# Nanobody recognition of bacterial peptide deformylase

The target, bacterial peptide deformylase: MAILKIAQMGHPILRAVAAPVDPAEILEPGFQELLNDMVETLRDYDGAGLAAPQVREGIQVVAIEVRHNRRYPEAPTIPLTILINPQVTTLTDERVAGWEGCLSLPKLRGLVGRHRAVEVEALDRNGRPVRFCAEGFFATVVQHEVDHLRGILFVDRMDDLRTLAFLSEWERYWQTPAPTPCS

The starting nanobody: QVQLVESGGGSVQAGGSLRLSCAASGSTSSIATMAWFRQAPGKGREGVAVISDDAYYADAVKGRFTISQDNAKNTLYLQMNSLKPEDTAMYYCAASELFFHRFFGLKPRYYKYWGQGTQVTVSS

In silico complex, binder last:
Amino acid sequence: MAILKIAQMGHPILRAVAAPVDPAEILEPGFQELLNDMVETLRDYDGAGLAAPQVREGIQVVAIEVRHNRRYPEAPTIPLTILINPQVTTLTDERVAGWEGCLSLPKLRGLVGRHRAVEVEALDRNGRPVRFCAEGFFATVVQHEVDHLRGILFVDRMDDLRTLAFLSEWERYWQTPAPTPCS
Amino acid sequence: QVQLVESGGGSVQAGGSLRLSCAASGSTSSIATMAWFRQAPGKGREGVAVISDDAYYADAVKGRFTISQDNAKNTLYLQMNSLKPEDTAMYYCAASELFFHRFFGLKPRYYKYWGQGTQVTVSS
């Protein structure tokens, strides 16, 4: 297993539309190796999510995981969730503002409004169909990661660019009690 | 549109070397990934090497083949060393507007543009 190089904002792959995965390819050893490497990369950076374009693969794959953090015991957790060819449908017009960061925009934070709840249809890492509803922080992470598959970064979703901040300034003046991990 | 034209194929004895070239023309600024594929008689088209930010190789050719490109001249190369009879195939240049460089870069379905091919024959 390997830690993959992260593409940073400015790399053209982050603005491309990712290709659908052929379900017949999912169980191939090379595909499973990529999934394992994405999970290890996500964990090494202690991020909430990672999309394949961020690791220079132009395909529709997302990994999400928020592990328990002893520094923030009240923060939500999300079990490891692999989504292949995800389709996201909004379930409510209600939006929730939250601070977001991204592994592809290192040391930056911004305030972003997201739909409070979404429905997700996808394939899991075994190529099996999954369908579920995500709410709150999980919905935010799903929307953030699926945007990567469409060439959209969180800065594109910000209502007010004056909230864009370097991490050290954000930590001093704007940090909430349960900071959102980078996606 | 992008046009790809391969050259440098031919016949060589086992252990020999060949260098393939692929000239790209047209709207080449949109190309993110280029690759070499090959097809032996009676077999499917298989990925050989892919280049985008980095190079990646099929296991069968690792250490023997080198993919490279000259972006100023829109030219893709494949240096083939230590050739074996099983390397005998029609070799195709391919290009995609998407970035791929690993397992997915060796899959022909992700490539929009294809050359006509150049034959490589390795005799024992």

The site combined hydrophobic target residues (P12, I13, A19, F31, L34, I59) with acidic ones (D22, E25, E28, D37) and a loop carrying R56 and E57. The binder engaged it mainly through CDR3. Residues are numbered sequentially along each chain, without an antibody numbering scheme.

Nothing was measured experimentally; all structures and binding effects were computed. Each mutant was compared with the parent sequence, meaning the best design up to that point.

## The loop around target R56

The first edit was H101R. Binder H101 had rested against target R56 and hydrogen-bonded to its backbone. With this edit, the binder was predicted to bind better, and the mutant became the parent sequence. The arginine still lay against target R56 but bonded to the backbones of V55 and E57, while binder F100 gained contact with target A19. A better-seated loop may explain the gain.

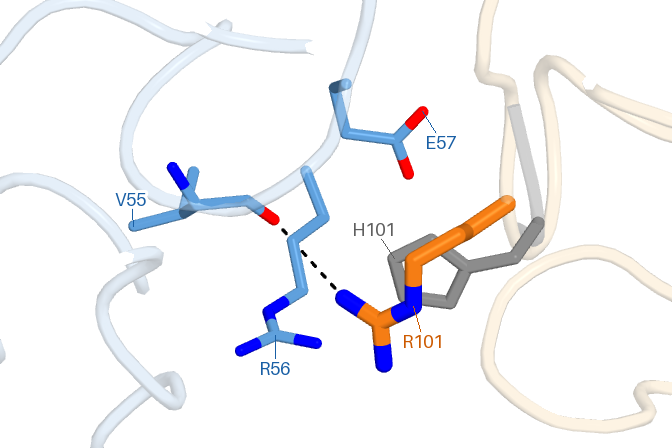
H101R beside target V55, R56 and E57, with the old side chain gray, the new one orange and target residues blue. In every panel, a dashed line is a polar contact in that particular model; the description keeps to bonds found in a majority of the models.

## The patch around target F31

The next mutant combined F103E and Y110R. Binder F103 had covered target E25, E28, G30 and F31, while Y110 had touched target A19 and I59 and hydrogen-bonded to E25. The predicted effect on binding was strongly negative. The mutant could not be placed reliably on the target. Losing aromatic surface and bringing a carboxylate near glutamates were plausible causes, but the edits were not separated.

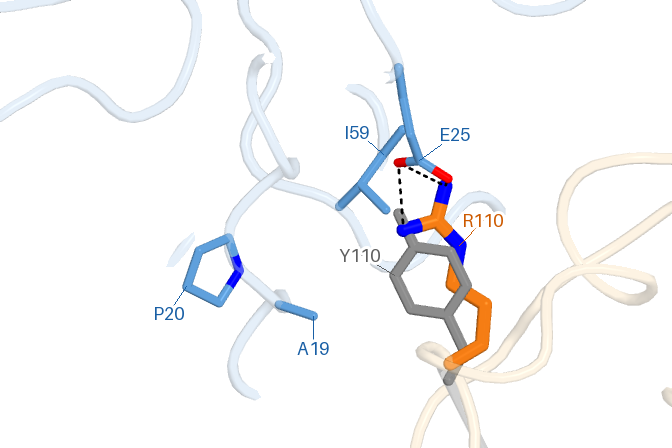
Y110R with target A19, P20, E25 and I59.

F103M alone exchanged the ring covering that patch for a flexible chain. In brief, the prediction was much worse. Methionine reached only target G30, suggesting that hydrophobicity could not substitute for a broad, flat ring.

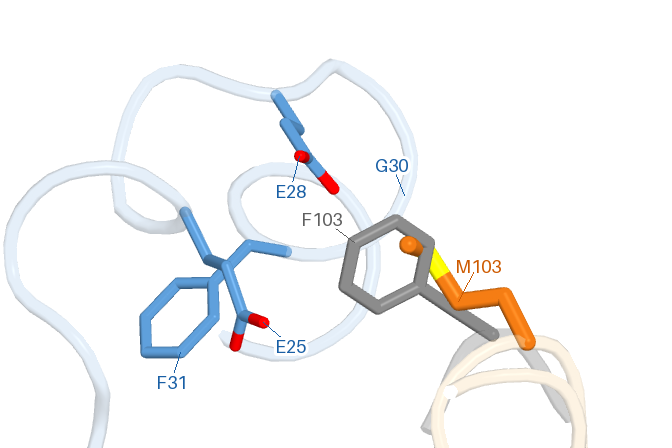
F103M with target E25, E28, G30 and F31.

D53E was paired with F103L at the same patch. Binder D53, in CDR2, had formed a hydrogen bond with target H11 and a salt bridge with R56. In essence, the pair sharply reduced modelled binding. Glutamate preserved those interactions, whereas leucine touched only target G30, and binder F100 lost target A19 and I59. Suspicion fell on the leucine, although neither edit was tested alone.

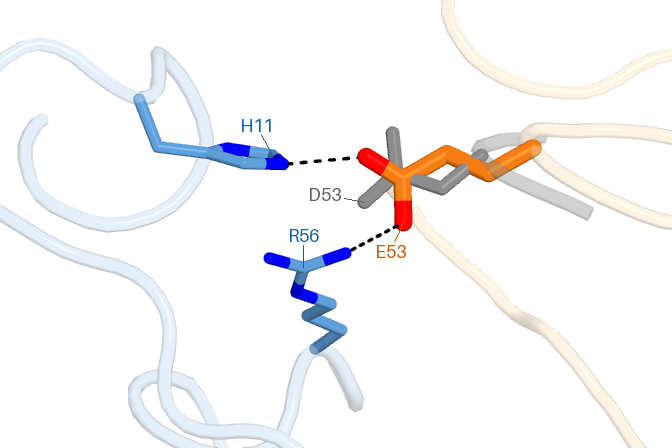
D53E with target H11 and R56.

F104Y added a hydroxyl to a ring that had nestled against target F31, L34, E57 and I59. The predicted effect was much weaker binding. Tyrosine gained target V21 and a hydrogen bond to E25 but lost L34 and E57, and neighbouring binder aromatics shed contacts too. Accommodating the polar group probably displaced the ring.

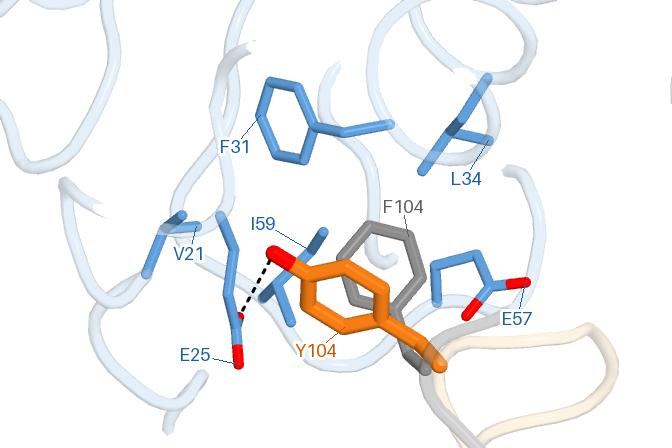
F104Y with target V21, E25, F31, L34, E57 and I59.

## Target H11 and the strand from V55 to I59

F99Y and R101L came together. Binder F99 had lain on target H11, P12 and I13, with a backbone hydrogen bond to G58; R101 had engaged target V55, R56 and E57. Here the pair left predicted affinity about unchanged, and the parent sequence was retained. Tyrosine reproduced the phenylalanine's contacts, while leucine kept only the backbone bond to target E57. Arginine thus seemed dispensable, unless the edits offset each other.

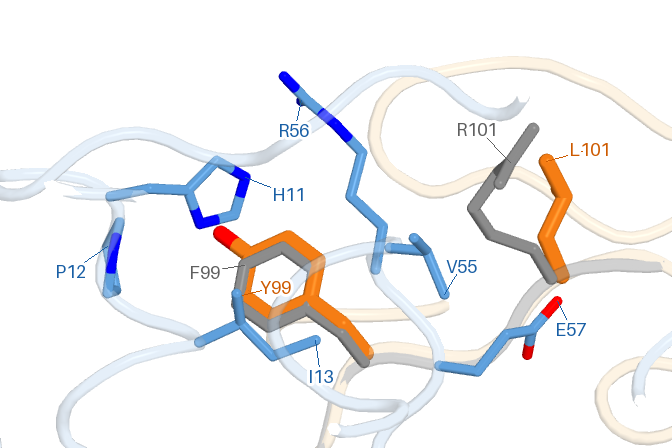
F99Y and R101L with target H11, P12, I13, V55, R56 and E57.

F100S removed a ring that had contacted target A19, G58 and I59. Once this edit was made, the binder was expected to bind less well. Serine merely grazed target E57, and binder F103 lost target F31. The ring probably both filled space and supported its neighbours.

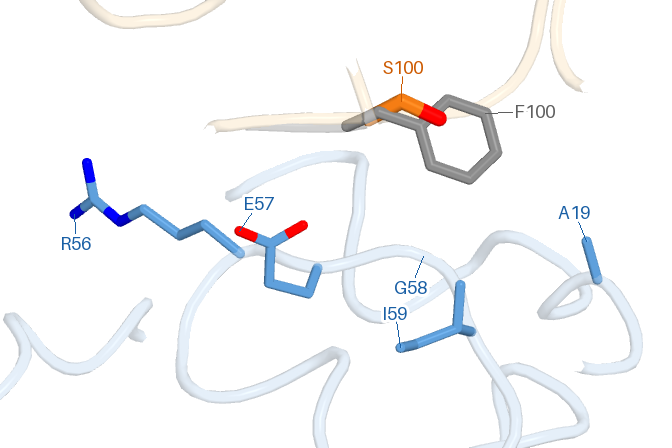
F100S with target A19, R56, E57, G58 and I59.

## The acidic rim and its neighbours

K107N replaced a lysine that had formed a salt bridge with target E28. The computed effect on binding was markedly negative. Asparagine hydrogen-bonded to target E25 instead, apparently a poor exchange for a long, positively charged side chain on this acidic surface.

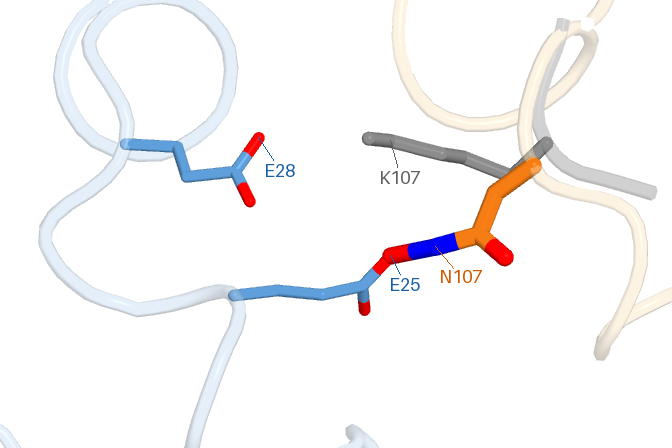
K107N with target E25 and E28.

L98N was combined with F100L. Binder L98 had touched target A19, and F100 had touched A19, G58 and I59. In a word, the prediction was neutral, and neither edit was carried forward. Both new side chains only brushed the target, while binder R109 gained a salt bridge with target D22 and binder R101 came close to the like-charged target R56. Gains and losses may have cancelled.

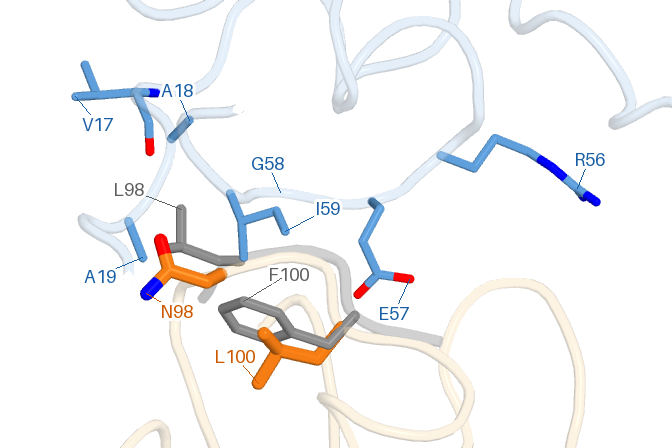
L98N and F100L with target V17, A18, A19, R56, E57, G58 and I59.

R109L replaced an arginine that had leaned on target D22 and paired with E25. Put simply, it cut predicted binding severely. No dependable bound arrangement emerged, consistent with a need for positive charge among these carboxylates.

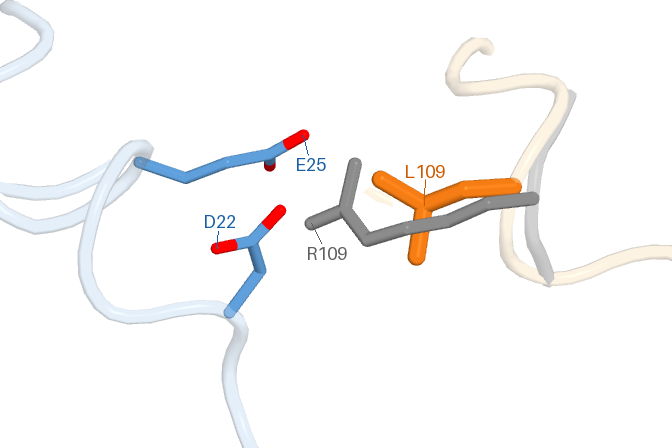
R109L with target D22 and E25.

F103V put a small, branched residue in place of the ring spanning target E25, E28, G30 and F31. The expected effect was weaker binding. Like methionine and leucine, valine retained only target G30, again pointing to lost coverage. The contacts did not explain why it suffered less than methionine.

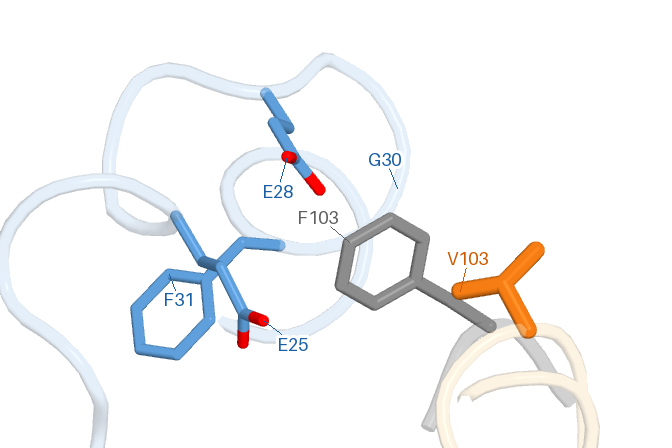
F103V with target E25, E28, G30 and F31.

## Target P12 to A19 and the adjoining core

F99I replaced the ring lying across target H11, P12 and I13. This edit lowered the binder's predicted affinity. Isoleucine kept target I13 and the backbone bond to G58 but lost H11 and P12, which an aromatic face seemed better shaped to cover.

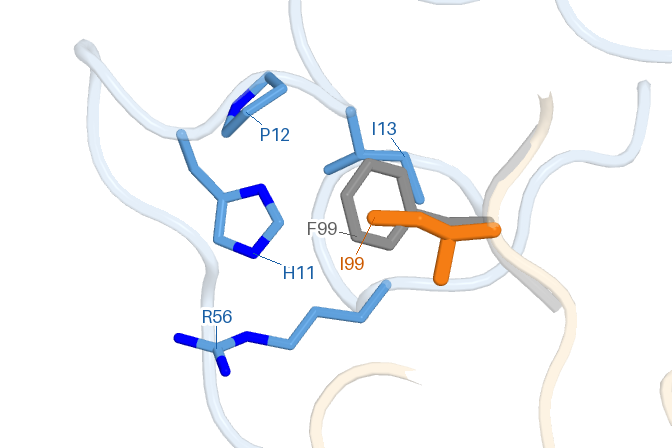
F99I with target H11, P12, I13 and R56.

L98N was then made alone, replacing the leucine against target A19. With this edit, the binder was predicted to bind better, and the mutant became the parent sequence. Asparagine made only glancing contact with target A16, V17 and A19, and binder K107 gained contact with target E25. These changes did not clearly explain the gain, though an amide may suit the nearby target backbone. In hindsight, F100L had probably cancelled this benefit.

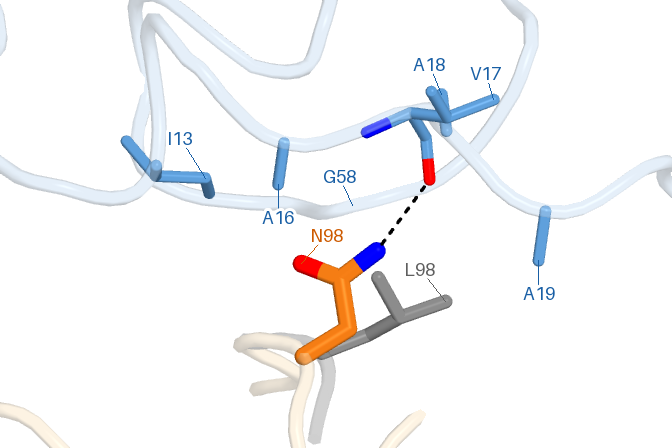
L98N with target I13, A16, V17, A18, A19 and G58.

A32F was joined by R101S. Binder A32, in CDR1, had made no lasting target contact, while R101 had engaged target V55, R56 and E57. The predicted effect on binding was positive, and both edits entered the parent sequence. Phenylalanine reached target P12, and serine kept the backbone bond to target E57 while adding a side-chain bond to it. The added packing, the new bond or removal of a positive charge near target R56 could each have contributed.

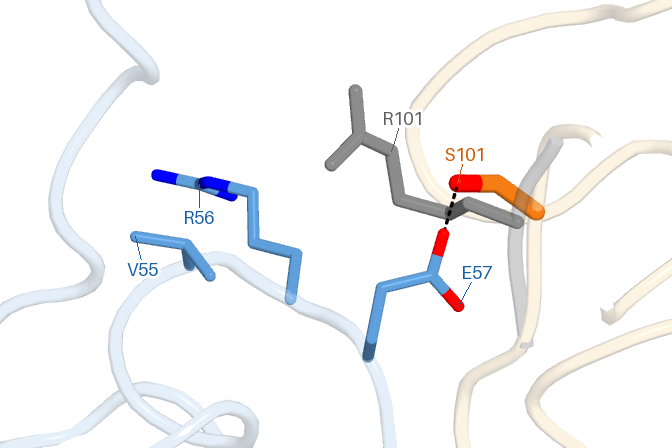
R101S with target V55, R56 and E57.

F100I was paired with F104Q. Binder F100 had contacted target A19, G58 and I59, and F104 had contacted target F31, L34, E57 and I59. In short, the prediction was far worse. Isoleucine held only target G58, and glutamine scarcely reached F31 and I59. The hydrophobic core had probably loosened, though neither edit could be blamed individually.

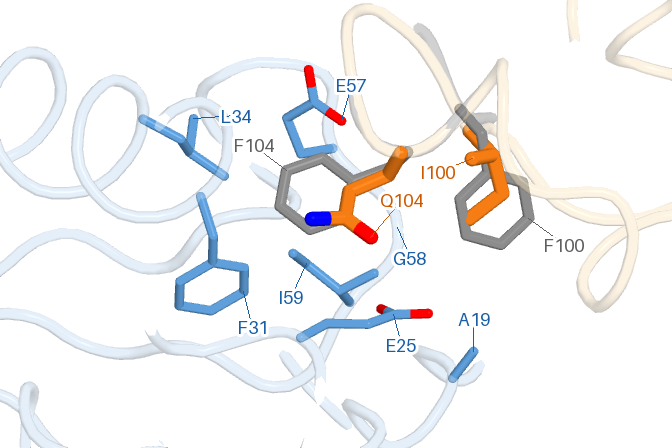
F104Q and F100I with target A19, E25, F31, L34, E57, G58 and I59.

## The whole interface

The best design carried A32F, L98N and H101S, the last reached by way of arginine. It was predicted to bind far better than the start, with a confidently modelled interface in which binder N98 hydrogen-bonded to the backbone of target V17.

Its sequence: QVQLVESGGGSVQAGGSLRLSCAASGSTSSIFTMAWFRQAPGKGREGVAVISDDAYYADAVKGRFTISQDNAKNTLYLQMNSLKPEDTAMYYCAASENFFSRFFGLKPRYYKYWGQGTQVTVSS

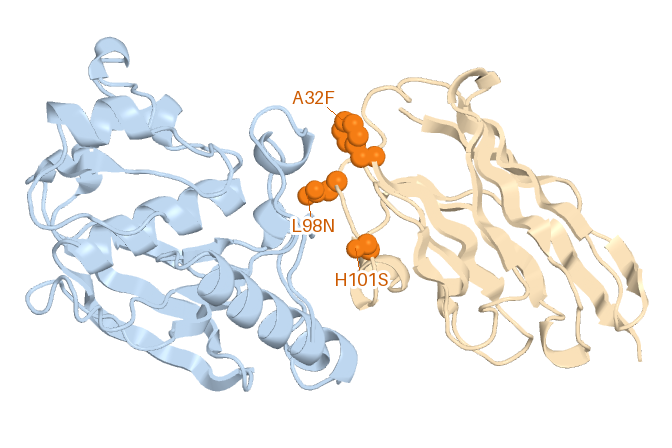
The final complex, with the target pale blue, the binder pale orange and side chains differing from the start as orange spheres.

The predictions favored an aromatic CDR3 core: a ring at binder position 99 over target H11, P12 and I13, and phenylalanines at 100, 103 and 104 over target A19, I59, F31 and L34. They also favored positive charges at binder 107 and 109, facing the acidic rim. Binder D53, R102 and Y110 remained paired with target R56, D37 and E25, respectively, although their individual importance was not isolated.

Predicted gains came at the margins, from asparagine at binder 98 and from serine at 101 together with phenylalanine at 32. The predictions argued against trading core rings for aliphatic or polar side chains, adding a hydroxyl at 104, or neutralizing 107 or 109.